Designing a minibinder against a Planctomycetaceae thermal regulator

A tyrosine on one of the target's helices marks this site on the lineage-specific thermal regulator protein from Planctomycetaceae. The surface also offers more tyrosines, a tryptophan and a run of arginines and lysines. All structures and binding effects described here come from computation rather than measurement, and they may be mistaken.

Target sequence: MTDKTSEKASIDKFDSQLMRGSLDLMILAVLDRDRQYGYSILQELRDASAEKVDLKAGTLYPILHRLEAEKLIRSKWDESTGRKRKWYELTKAGHKRLQQQAQTWHAYVNCIQSLLPPSLAQPLPAT

Starting binder, 64 residues: MTTRERLLRKFGPDAAEAYDEFKSLAKSMPPEYREELVDFVEDALENKDPALLHDFVAELRAAQ

Structure prediction before any mutation:
Amino acid sequence: MTDKTSEKASIDKFDSQLMRGSLDLMILAVLDRDRQYGYSILQELRDASAEKVDLKAGTLYPILHRLEAEKLIRSKWDESTGRKRKWYELTKAGHKRLQQQAQTWHAYVNCIQSLLPPSLAQPLPAT
Amino acid sequence: MTTRERLLRKFGPDAAEAYDEFKSLAKSMPPEYREELVDFVEDALENKDPALLHDFVAELRAAQ
């Protein structure tokens, strides 16, 4: 059962493409909870994923700047909480994009789950 | 006290050297990005996470 060769091939093929498609969703989701600055976004991702998402600053900031150029997020320098920081928050378009991406992600997960053999689709401990 | 002196005292010479390299590499970037990136380093220091500085320097070096 566990000695099939498909396990190795599927792991290598999906890592970077799956993560790339998920990063926008993850960042928008963090910003939906509250406004955030760059360091706090990284920490929220690490905390929410039990450290499985270890996004680097060099990857994060280009995404933030692209999302801002697309008007999905906005930024503001603010020192009301102490040291001056650049805070990011969702725009109305950002909230809409988050909803659309979450729906697409859900459909993608459901598709994969319906295709997996029952022995590999163990939903009970989704606990 | 300067950021470099804080790094040296709290985390040793390797962290202080990484900060020097970070600042040098950041000079080649647009000014708006430089200010934001310096701010990220300050946050990492306040949270006692100098490994993030080393990672960032490595990423900036690779992007040259």

That tyrosine is the target's Y39, and the basic run spans R83 to K86. The binder meets the site with its third and fourth helices. Each mutant is made from the best design so far and compared with it, and every swap is in the binder.

What happens with L45I and N47H, both in helix 3? The binder's L45 has no lasting contact with the target, while N47 rests against target Y39.

Prediction: Computed binding goes up, and both swaps are kept. H47 still lies against target Y39, and I45 stays out of contact. A histidine ring may suit the tyrosine better than a small amide does, though an indirect effect of I45 cannot be excluded.

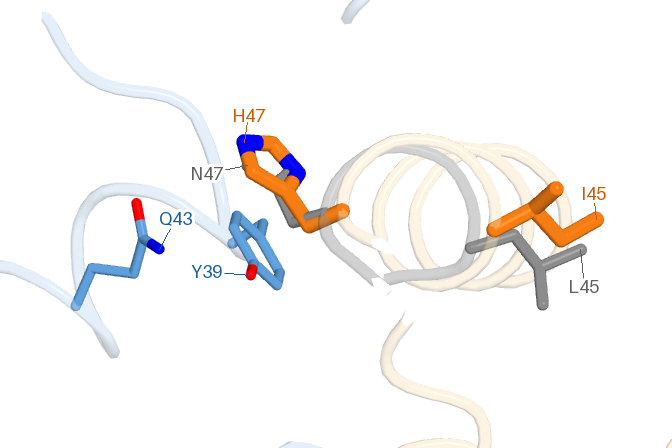
N47H and L45I with target Y39 and Q43, showing old side chains in gray, new ones in orange and target residues in blue. Each close-up shows one of several predicted models, with close polar atoms joined by dashes; the text goes by what most predictions agree on, which may be fewer bonds.

How does helix 3 take Y33M, E42P and D43Q together? Y33 touches target Y61 and H65, and E42 touches target R83. D43 sits against the target's Y37 and Y39 and forms salt bridges with its R83 and R85.

Prediction: The mutant ranks far lower and is dropped. It cannot be placed reliably on the target, so its contacts are unknown. Proline may disrupt the helix, glutamine lacks the charge for salt bridges, and methionine gives up an aromatic ring. Any of these could contribute.

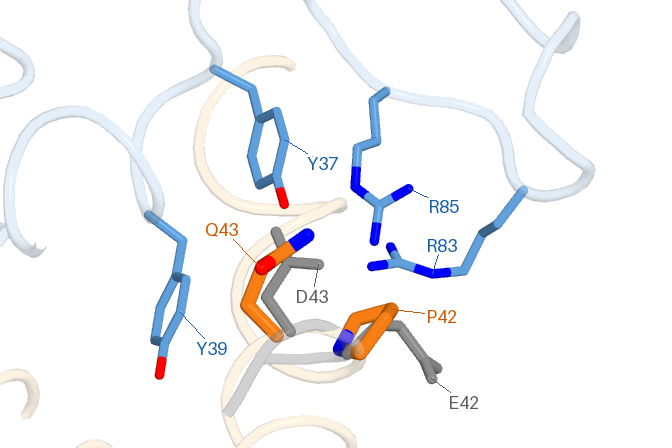
D43Q and E42P laid onto the earlier design's pose, with target Y37, Y39, R83 and R85.

What do A26I and F40L do? A26, in helix 2, is off the interface. F40, in helix 3, packs against the target's Y39, L42, A57 and Y61.

Prediction: Predicted affinity increases, and both swaps carry forward. L40 touches just target Y39 and Y61. The binder's loop residue D49 gains packing and a hydrogen bond with target Y39, while some contacts elsewhere lapse, including binder E36 against target Y88. The smaller leucine may let the binder settle differently, but I26 could also matter through the fold.

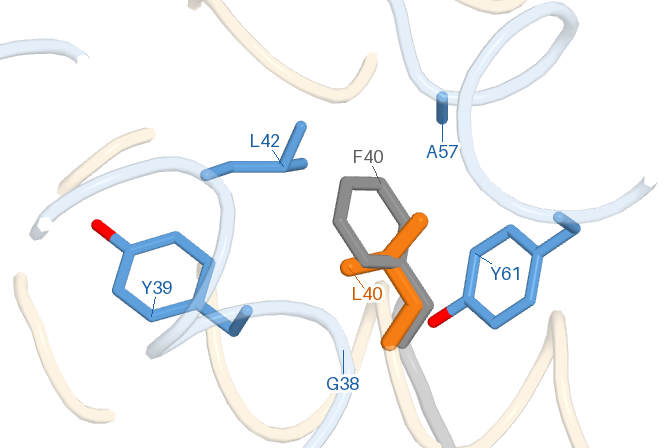
F40L with target G38, Y39, L42, A57 and Y61.

What about L40E with E46R? L40 lies against target Y39 and Y61, and E46, further along helix 3, forms salt bridges with target R83 and R85.

Prediction: Computed binding goes down sharply, so L40 and E46 stay. No dependable bound arrangement emerges. Both swaps look costly: one puts a charge where a nonpolar side chain met aromatic rings, and the other faces the target's arginines with a like charge.

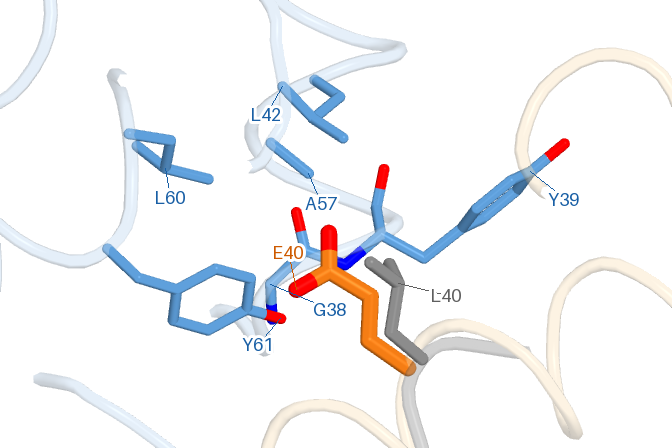
L40E laid onto the earlier design's pose, with target G38, Y39, L42, A57, L60 and Y61.

What does L52F do alone? The binder's L52, in helix 4, touches target Y39.

Prediction: This mutant ranks higher and becomes the best design so far. F52 keeps target Y39 and also reaches target L42, so the larger ring probably covers this nonpolar patch more fully. Elsewhere, binder D39 gains packing with target R85 and a hydrogen bond to the backbone of target K86. Binder E36 comes to rest on target H65 and loses its hydrogen bond to target Y88.

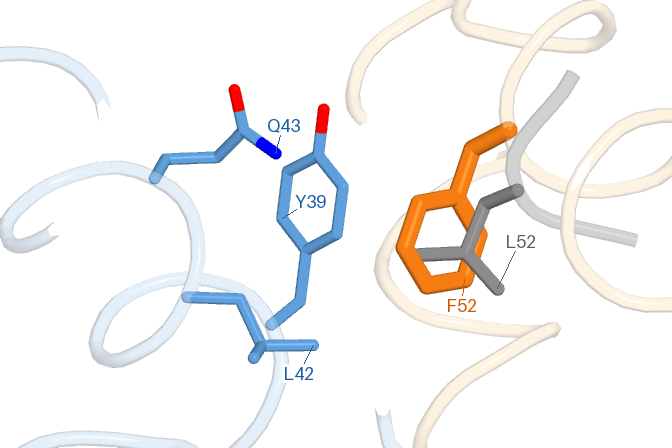
L52F with target Y39, L42 and Q43.

How do K10R, D39E and L40F fare? K10, in helix 1, is out of contact. D39 touches the target's W77 and R85, pairs with its R83 and hydrogen-bonds to its K86 backbone. L40 meets target Y39 and Y61.

Prediction: Predicted affinity is much lower, and none of the swaps is kept. R10 stays out of contact. E39 retains the packing and salt bridge but loses the backbone bond, while F40 leaves the tyrosines for target G38, L42, A57 and L60. The longer acid may fit less precisely, or the ring may shift the interface now that binder F52 is present.

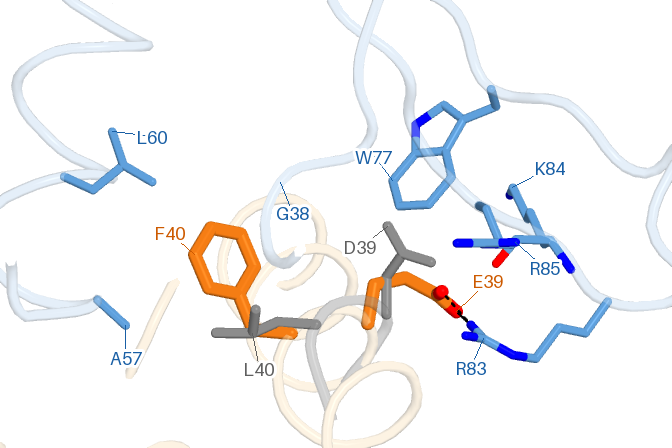
L40F and D39E with target G38, A57, L60, W77, R83, K84 and R85.

What follows from L7A, R9K and K10E? All three positions are in helix 1, and none holds a contact with the target.

Prediction: Computed binding goes up, and all three are retained. The new side chains are also out of contact, although binder H47 gains packing and a hydrogen bond with target Y37. Direct contacts at the swapped positions do not explain the gain. A more negative binder may suit this basic site, or the helices may adjust a little.

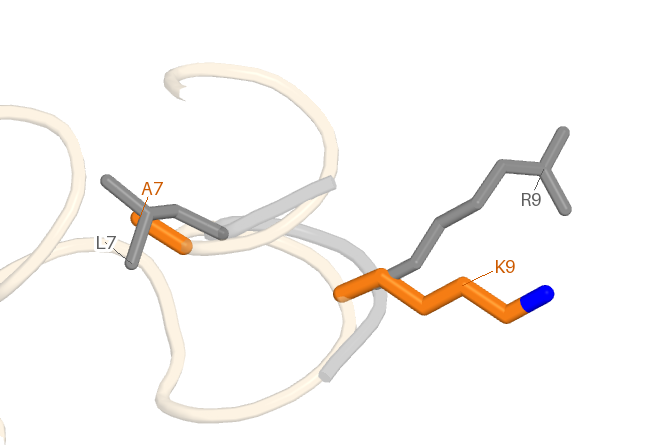
L7A and R9K, with no target residue near enough to be drawn.

What if E32D shortens an acid in helix 3? E32 forms a salt bridge with target K86.

Prediction: Predicted affinity is about the same, and E32 stays. D32 has no persistent target contact, which suggests that this salt bridge adds little, perhaps because binder E36 also pairs with that lysine.

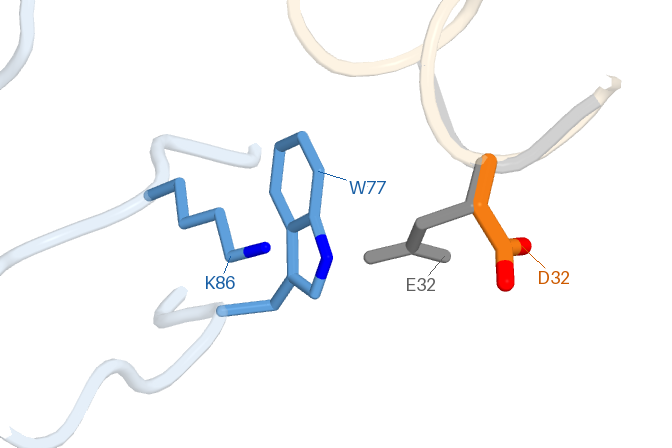
E32D with target W77 and K86.

What is the effect of D43N with E59R? D43 touches the target's Y37 and Y39 and pairs with its R83 and R85. E59, in helix 4, lies against target K56 and hydrogen-bonds to the backbone of target A57 and G58.

Prediction: Predicted affinity decreases greatly, and the mutant is set aside. Its position on the target is too uncertain to read contacts from. Asparagine keeps the size of aspartate but removes the charge facing the arginines, and R59 may be repelled by target K56. Their shares of the loss cannot be separated.

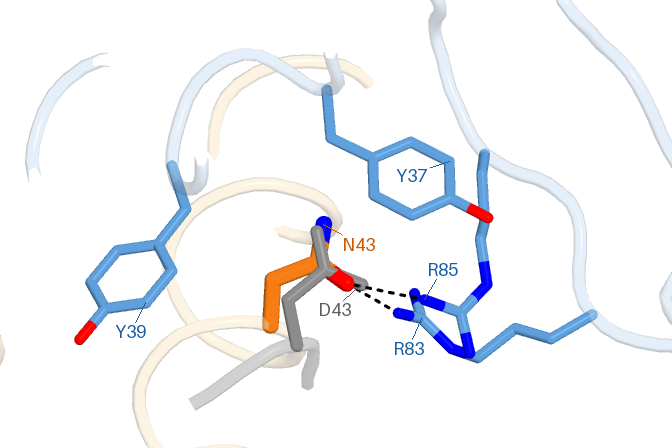
D43N laid onto the earlier design's pose, with target Y37, Y39, R83 and R85.

How does the single swap E36L turn out? E36, in helix 3, touches the target's Y61, H65 and K86, with a hydrogen bond to the histidine and a salt bridge to the lysine.

Prediction: It ranks lower, so E36 remains. L36 packs against target Y61, W77 and K86 but makes neither polar bond, and binder Y33 loses touch with target H65. Nonpolar packing apparently does not make up for what the carboxylate does here.

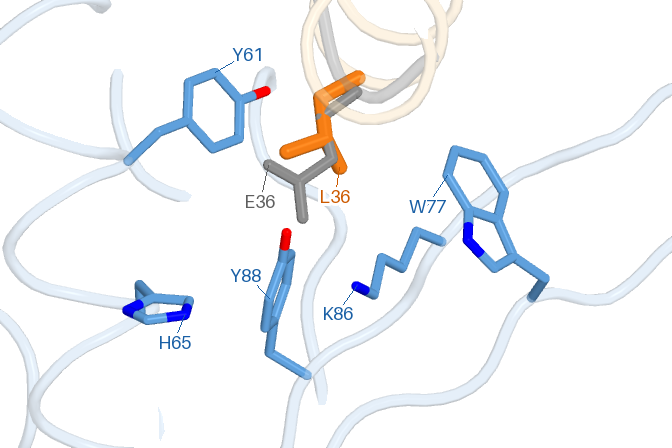
E36L with target Y61, H65, W77, K86 and Y88.

And E59N? E59 rests on target K56 and hydrogen-bonds to the backbone of target A57 and G58.

Prediction: Computed binding goes down, and the swap is dropped. N59 still touches target K56, but the backbone bonds are gone. The shorter, neutral side chain probably cannot reach and hold that backbone as glutamate does.

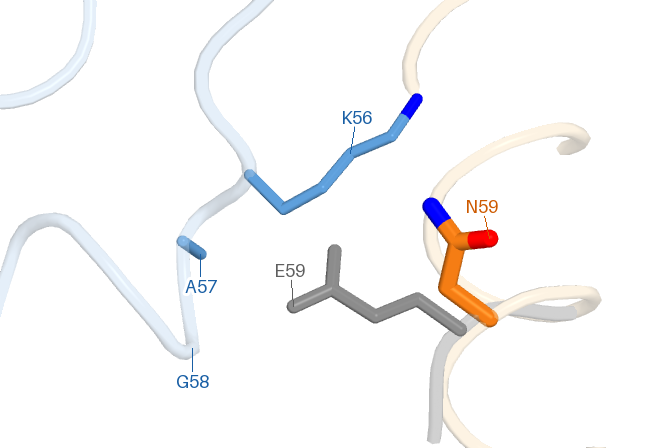
E59N with target K56, A57 and G58.

What comes of S24E and S28G? S24 is in helix 2 and S28 is in the loop after it, both clear of the target.

Prediction: The ranking is essentially unchanged, and the serines stay. Neither new residue engages the target, which may be why the pair is tolerated.

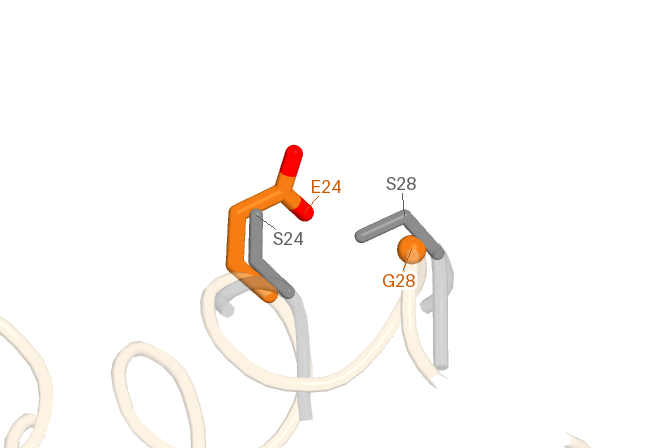
S24E and S28G, with no target residue near enough to be drawn.

How do E32Q, E35R and F52I act together? E32 pairs with target K86, its helix 3 neighbor E35 touches target W77, and F52 covers target Y39 and L42.

Prediction: Predicted affinity is far lower, and the best design so far stands. The mutant has no trustworthy bound structure. Since E32D gave up the same salt bridge at little cost, likelier causes are the shift toward positive charge near the target's basic run, the loss of the F52 ring, or both.

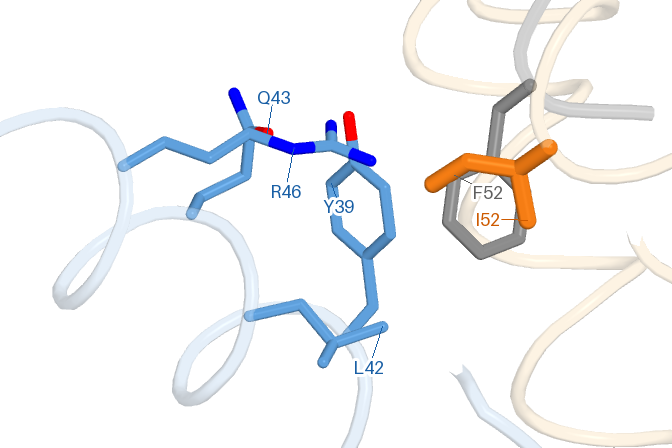
F52I with target Y39, L42, Q43 and R46.

What happens with H47L and D49S? H47 touches target Y37 and Y39 and hydrogen-bonds to the former. D49 both touches and hydrogen-bonds to target Y39.

Prediction: The mutant ranks much lower and is not kept. L47 touches only target Y39, which S49 merely grazes, and binder L40 trades target Y61 for target L42. Losing the hydrogen bonds to the tyrosines is a plausible cause, though neither swap is tested alone.

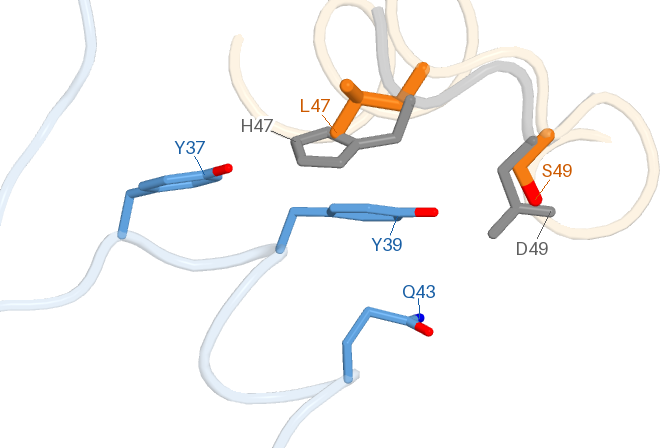
H47L and D49S with target Y37, Y39 and Q43.

What about S24E paired with F56L? S24 is off the interface, and F56, in helix 4, leans on target A57.

Prediction: Computed binding holds about level, and neither swap is adopted. L56 only brushes target A57, which binder E59 now packs against. Binder Y33 and E46 lose their packing with target H65 and R83, respectively. The ring at position 56 seems dispensable, at least alongside E24.

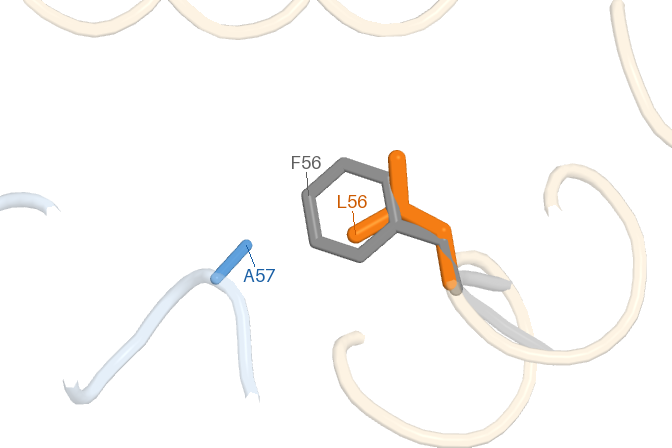
F56L with target A57.

How does H47V combine with E59N? H47 lies against target Y37 and Y39, with a hydrogen bond to Y37. E59 touches the target's K56 and bonds to its backbone at A57 and G58.

Prediction: Predicted affinity decreases steeply, and both swaps are dropped. V47 keeps only target Y39, N59 keeps only target K56, and binder L40 again moves from target Y61 to target L42. The loss is larger than for E59N alone, which suggests that the histidine's hold on target Y37 matters too.

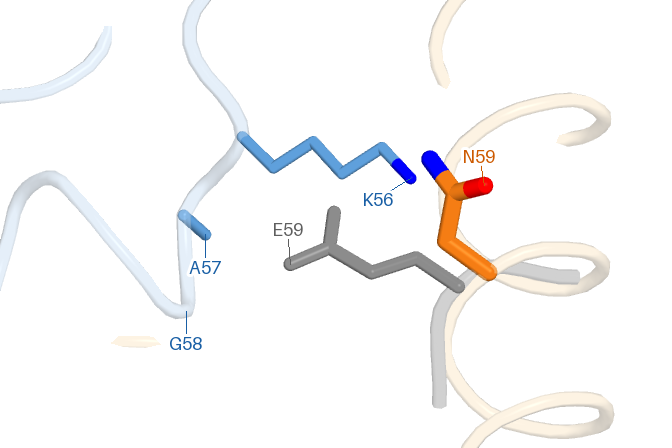
E59N with target K56, A57 and G58.

The best design overall carries L7A, R9K, K10E, A26I, F40L, L45I, N47H and L52F. It ranks far higher than the start, and its interface is predicted with confidence.

Final binder: MTTRERALKEFGPDAAEAYDEFKSLIKSMPPEYREELVDLVEDAIEHKDPAFLHDFVAELRAAQ

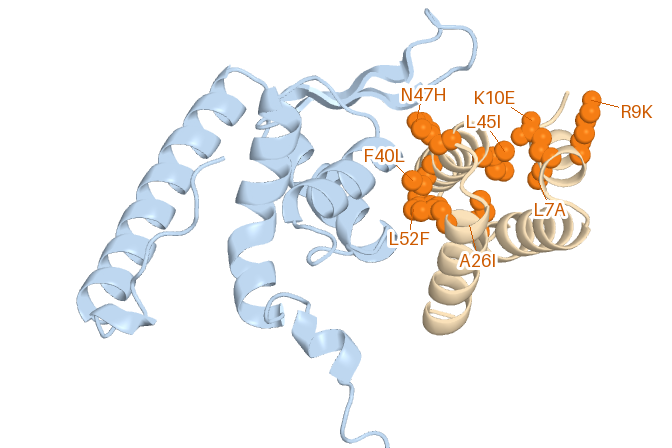
The whole final complex, with the target in pale blue, the binder in pale orange and side chains that differ from the start as orange spheres.

What does this target want from a binder? The predictions favor an acidic helix 3, with D39, E42, D43 and E46 facing target R83 and R85, although swaps at these positions were only tried in combination. Single swaps support glutamate at binder position 36, for target H65 and K86, and at position 59, for the backbone of target A57 and G58.

Around the target's Y37, Y39, L42 and Y61, the predictions favor close packing edged with hydrogen bonds. The binder's aromatic F52 has the clearest support, and the higher-ranking combinations also feature a medium-sized nonpolar L40 and the hydrogen-bonding H47 and D49. Binder positions 24, 28, 32 and 56 appear more forgiving. The predictions argue against a nonpolar side chain at 36 or 47 and a short amide at 59. On the evidence of combined swaps, they also disfavor a charge at 40, a neutral residue at 43, proline within helix 3 and positive charges facing the target's arginines and lysines.